# Fitting a minibinder to a basic, polar face of phosphoribosyl-AMP cyclohydrolase

A surface rich in lysine, arginine and asparagine is comfortable in water, so a binder must repay the cost of covering it with well-placed polar partners and close packing. This largely helical site on phosphoribosyl-AMP cyclohydrolase poses that problem, with only scattered nonpolar side chains among its charged and amide groups.

Target sequence: MVDKKNENIVHITQQRWANVVLNIGKAYKKKASLDNLISELLHNIYAFNYCDVLFKPTLAKYHQFRSTKEEFTSYFLGQNKVCEEDNGFAIKNWKSIEFENYKIVQLNDYLLSMGNYYFIDNKDQSLKVEYTFGFIKVGNNELRINLHHSSLPYKG

Starting minibinder, 93 residues: NEEDDEEIKELGLELYEEYSPKYEKVMAVAKKTDNKEIKASGKKVEKAFKKFVKELDLFLKKKGEGDDLLKALYNMISKVSNFDGLFIFNYMN

Computed backbone of the complex, before any changes:
């Protein structure tokens, strides 16, 4: 069972992830440097300073699984082309990211979260995506993502 | 229930302690900057932080609802995070 405090910390961490992704898009549109924002994503949202990180991003067909900072940077920014298929998920200039949380499970200090999030573009068109996050606890009220699986809903 | 209320109270108090110095820094930056976007973001942080403090006070006095406190808390964190992003790419790059 997840306690109420940790449930809310998971929601807070998911909001922080979304805000960094949105800020990357804004910085790209203004042709600002992305270095500090991608560093914030990798080190203050994901767990790269603490442990291995597992990632299966939504928009990856050939290099489906990512585990290095370079592969993450390629997915979110596309600029470094470490993975040729990457066009930069974060530089698509999303308007908002809205969470529809399903369930959170607590295993000691490890937390798992599953649900949908909606990526809304500037034409108010929505991309529904399914997420699973895993979180390690790295301090009081402080989580890092060490597992992120993200996929489109089954189309039938 | 009483256990959930205690956990919400604990979270509220801990985040108040964590975010109070951050709020002070945000207000100092917003006051001095000529950047209109950062200044506007600072106003949103101010409104959100004040709402959070109000809801925390009400909850501690058993006059407010936990859901109202949590909504104010989430909004305050979101506004601070947005301000930090604007500050990073306008002043650090």

The binder meets the target mainly through its first and third helices. Each trial mutates the reference, meaning the best design so far, and is compared with it. All structures and binding effects described here are computed predictions, not measurements.

## 1. I77→Q

Binder I77, in helix 3, rests against target I12. With glutamine in its place, predicted binding is far weaker, and the starting design remains the reference. No reliable bound arrangement emerges. The neutral amide may give up nonpolar packing without gaining enough in return.

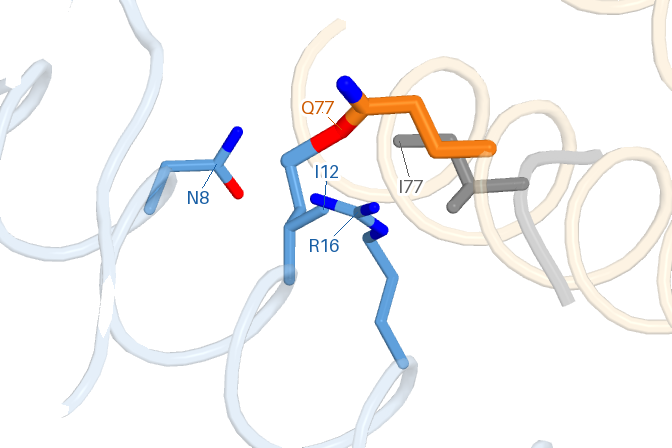
I77→Q with target N8, I12 and R16; close-ups show the old side chain in gray, the new one in orange and target residues in blue. These views use one predicted model apiece and draw its polar contacts as dashes; the text follows the consensus of the predictions, so the two can differ.

## 2. I8→Y + N93→H

Binder I8 in helix 1 lies against target K4, while N93, in the binder's terminal loop, contacts target S33. The pair of mutations ranks far worse and is dropped. The binder cannot be placed with confidence. Either ring might be too bulky, but their effects cannot be separated.

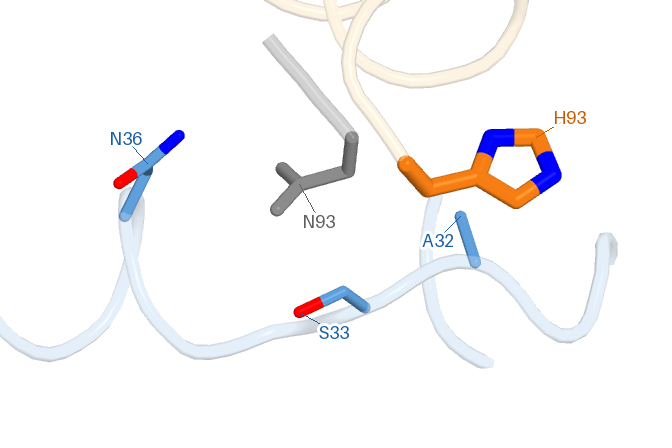
N93→H with target A32, S33 and N36.

## 3. Y74→N + F89→Y

In binder helix 3, Y74 hydrogen-bonds to target N8 and packs against N8 and I12, while F89 lies across target K26, A27, K30 and A32. Predicted affinity decreases, and neither mutation is kept. The modelled complex is too uncertain to show whether the shorter side chain at 74, the added hydroxyl at 89 or both are responsible.

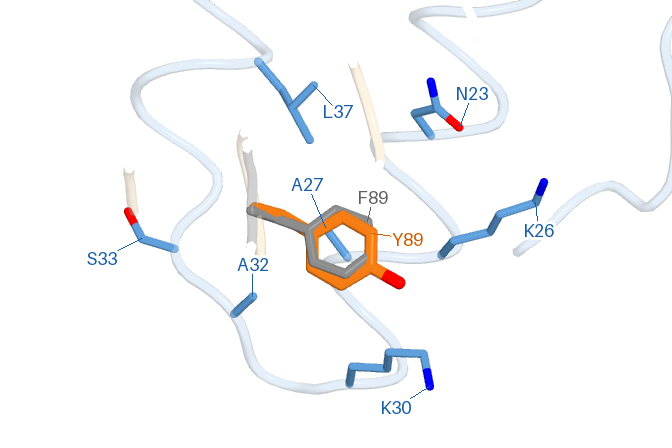
F89→Y among target N23, K26, A27, K30, A32, S33 and L37.

## 4. S81→N

The small S81 of binder helix 3 touches target N19 and hydrogen-bonds to it. Asparagine gives lower predicted affinity, so serine stays. There is no dependable geometry to inspect, but because asparagine can also form hydrogen bonds, its greater size is a plausible cause.

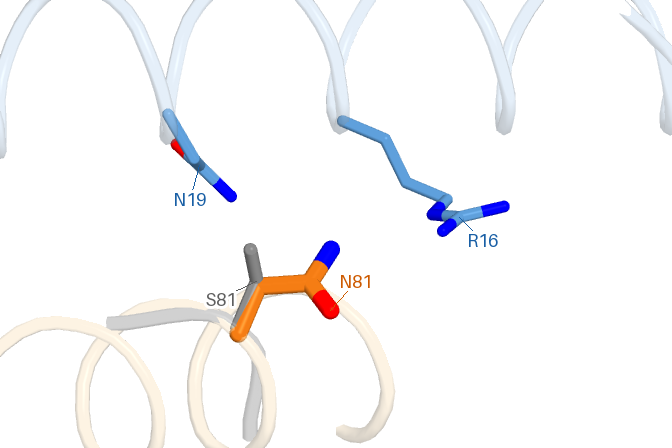
S81→N beside target R16 and N19.

## 5. I77→D

Aspartate replaces binder I77, the helix 3 residue that leans on target I12. Predicted binding is stronger, and this variant becomes the reference. D77 keeps the I12 contact and forms a salt bridge with target R16; elsewhere, binder F89 gains contact with target L37. Charge pairing probably explains the contrast with glutamine, which is polar but cannot offset arginine's positive charge.

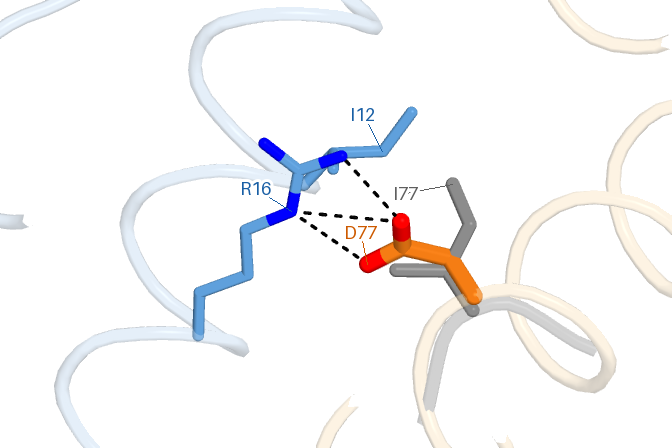
I77→D with target I12 and R16.

## 6. E10→F

Binder E10, in helix 1, forms a salt bridge with target K5. The phenylalanine variant ranks worse and is set aside. F10 finds no lasting contact with the target, so the cost may come from leaving a large nonpolar ring without a partner, perhaps together with the lost charge pair.

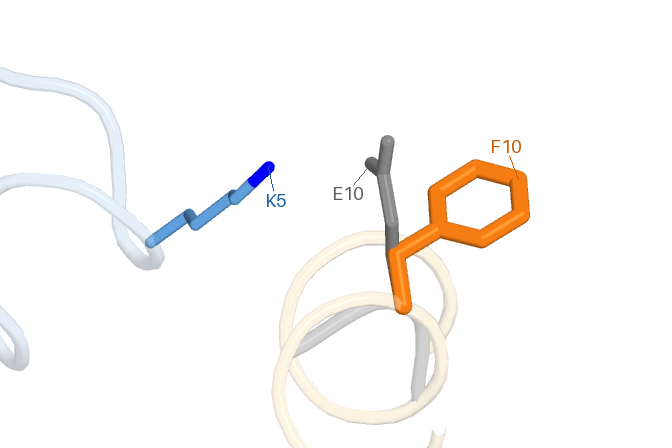
E10→F with target K5.

## 7. E7→Q + S78→D

Binder E7 in helix 1 contacts target D3 and K4 and hydrogen-bonds to the backbone of K4 and K5, but its negative charge sits close to that of D3. Binder S78 in helix 3 only grazes target Q15 and N19. Predicted affinity increases, and both mutations join D77 in the reference.

Q7 preserves the packing and backbone hydrogen bonds without the like-charge pairing. D78 packs against target Q15 and hydrogen-bonds to N19. Binder D77 also settles against target R16, binder S81 gains a backbone-mediated hydrogen bond with target N23, and binder N93 reaches target A32. Both relieved repulsion and new bonding could contribute, so neither mutation can be credited alone.

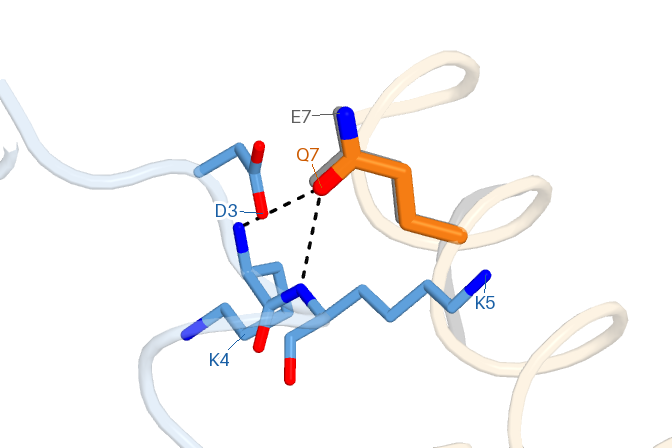
E7→Q beside target D3, K4 and K5.

## 8. N90→Y

Binder N90, late in helix 3, has no persistent partner on the target. Predicted affinity is essentially unchanged with tyrosine, and the reference keeps asparagine. Y90 merely brushes target K30, apparently too lightly to matter.

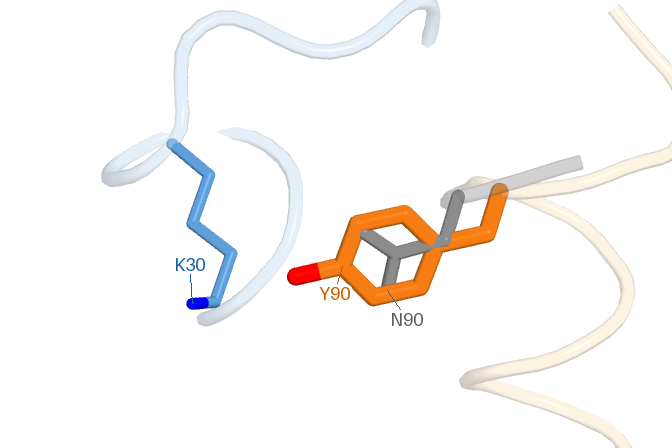
N90→Y with target K30.

## 9. L70→F

Binder L70 in helix 3 sits against target N8. Phenylalanine makes predicted binding far weaker and is not retained. F70 still contacts N8, but binder Q7 loses its packing against target K4 and its hydrogen bond to the K5 backbone. The larger ring may shift helix 1 out of its fit with the target.

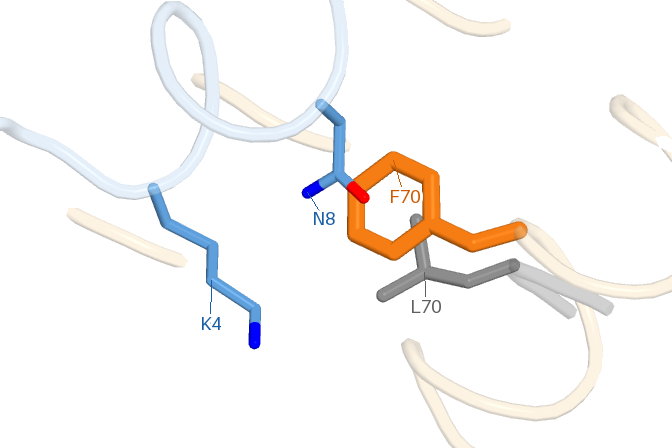
L70→F near target K4 and N8.

## 10. D4→F + S81→M

Binder D4 in helix 1 contacts target K4, while binder S81 touches target N19 and shares a backbone-mediated hydrogen bond with N23. Predicted affinity is far lower, and the reference stands. F4 scarcely reaches K4. M81 packs against target R16 and N19 but lacks the N23 bond, and binder L11 gains contact with target N8. Removing an acid near lysine or enlarging position 81 could outweigh the added packing, though this trial isolates neither.

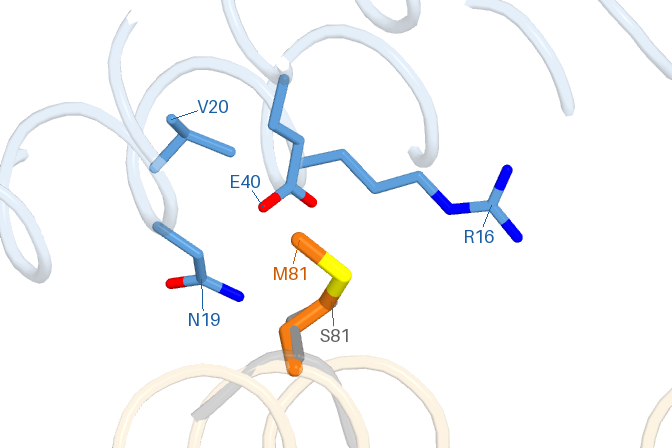
S81→M among target R16, N19, V20 and E40.

## 11. Y74→F

In the reference, binder Y74 hydrogen-bonds to target N8 and H11, packs against N8 and I12, and has a backbone-mediated hydrogen bond with Q15. Without the hydroxyl, the design ranks about the same, and tyrosine stays. F74 packs against H11 and I12 and keeps the Q15 bond, while binder E10 gains packing with target K5. The lost N8 and H11 bonds seem to bring little net benefit, perhaps because water can replace them.

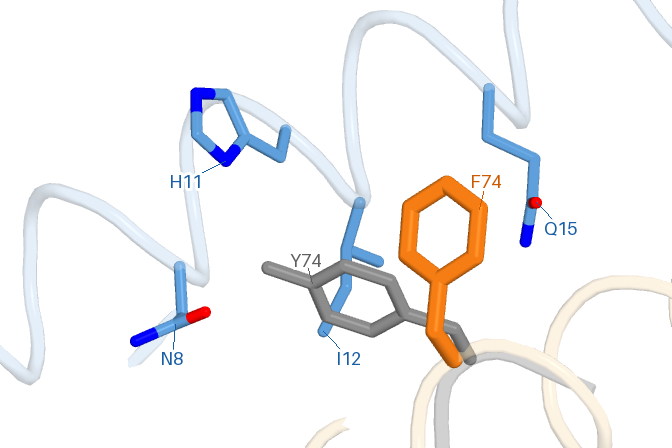
Y74→F with target N8, H11, I12 and Q15.

## 12. F89→I

Near the end of binder helix 3, F89 spreads over target K26, A27, K30 and A32. Predicted affinity is higher with isoleucine, which is carried into the reference. I89 contacts only K26 and A27, so the contacts alone do not explain the gain. A compact aliphatic group may sit more easily against the alanine and the lysine's hydrocarbon stem.

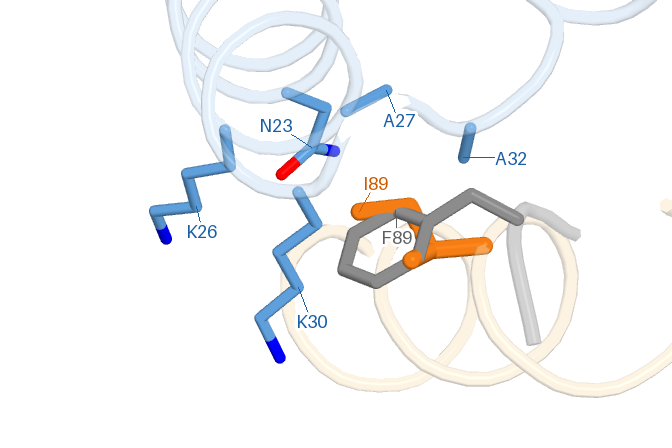
F89→I among target N23, K26, A27, K30 and A32.

## 13. E10→A

In the current reference, binder E10 makes only glancing contact with target K5. Alanine leaves predicted binding about the same and is not adopted. A10 has no sustained target contact. The glutamate appears dispensable in this background, suggesting that phenylalanine's earlier penalty owed something to the ring itself.

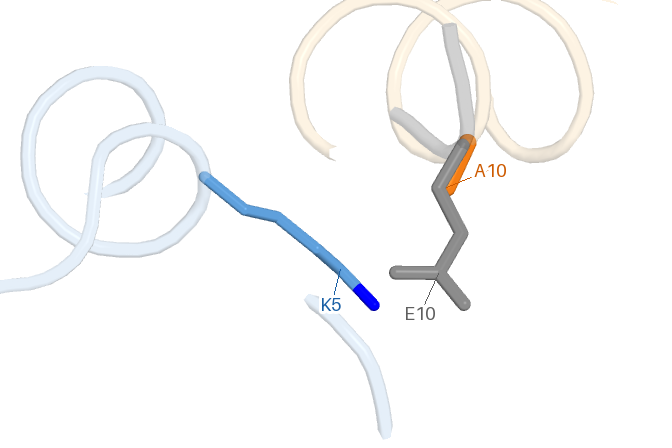
E10→A with target K5.

## 14. L11→P

Binder L11, within helix 1, nestles against target K5 and I9. The proline variant ranks far worse and is discarded. Its position on the target is unresolved. Proline lacks the backbone NH used in helical hydrogen bonding, so it probably distorts helix 1 as well as removing leucine's packing.

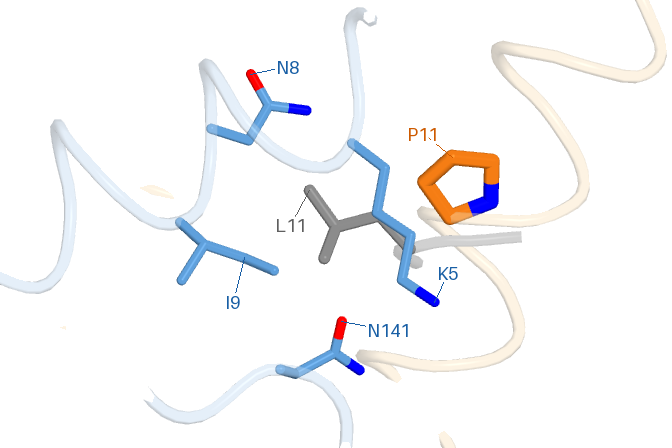
L11→P near target K5, N8, I9 and N141.

## 15. Q7→Y

Binder Q7 lies against target D3, K4 and K5 and hydrogen-bonds to the backbone of both lysines. Predicted affinity decreases with tyrosine, so glutamine is kept. Y7 still touches K4 and K5 but loses the D3 contact and the backbone bonds, which a rigid ring is probably poorly shaped to reproduce.

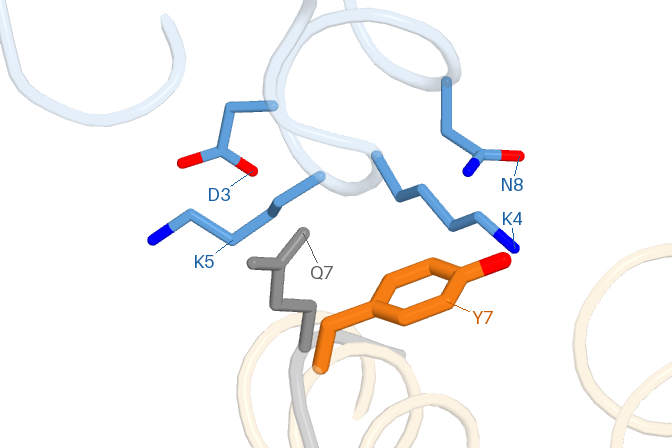
Q7→Y beside target D3, K4, K5 and N8.

## The final design and what the target favors

The best design of the series carries E7→Q + I77→D + S78→D + F89→I. It ranks far better than the start, and its interface is predicted with confidence.

Final sequence: NEEDDEQIKELGLELYEEYSPKYEKVMAVAKKTDNKEIKASGKKVEKAFKKFVKELDLFLKKKGEGDDLLKALYNMDDKVSNFDGLFIINYMN

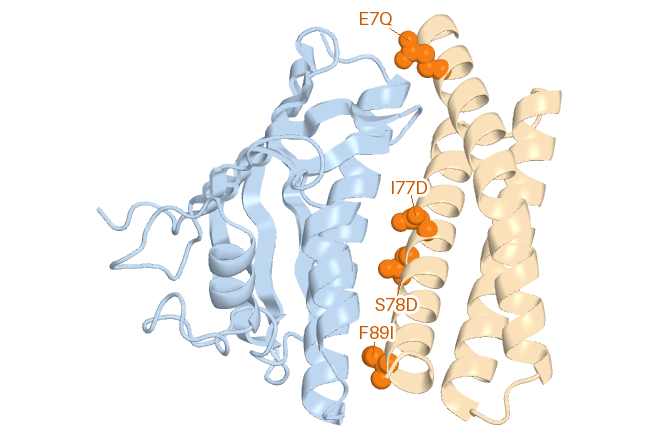
The whole final complex, with the target in pale blue, the binder in pale orange and side chains that differ from the start as orange spheres.

In binder helix 1, the predictions favor an unbroken helix, with leucine at 11 against target K5 and I9, and D4 and I8 retained beside target K4. At binder position 7 they favor a neutral amide that bonds to the target backbone without repelling D3, although its advantage over glutamate is seen only together with S78→D.

In binder helix 3, they favor aspartate at 77 facing target R16, a small serine at 81 beside target N19, and aliphatic side chains over phenylalanine at 70 and 89. Binder D78 supplies a hydrogen bond to target N19, and position 74 accepts either tyrosine or phenylalanine. Binder E14, E18 and E37 pair with target K5, R16 and K30, respectively, in the model, though no trial tests them.

The predictions argue against proline at binder position 11, glutamine at 77, asparagine at 81, and aromatic rings at 7, 10 or 70. Overall, they favor acids opposite the target's basic groups and side chains that fit closely without added bulk.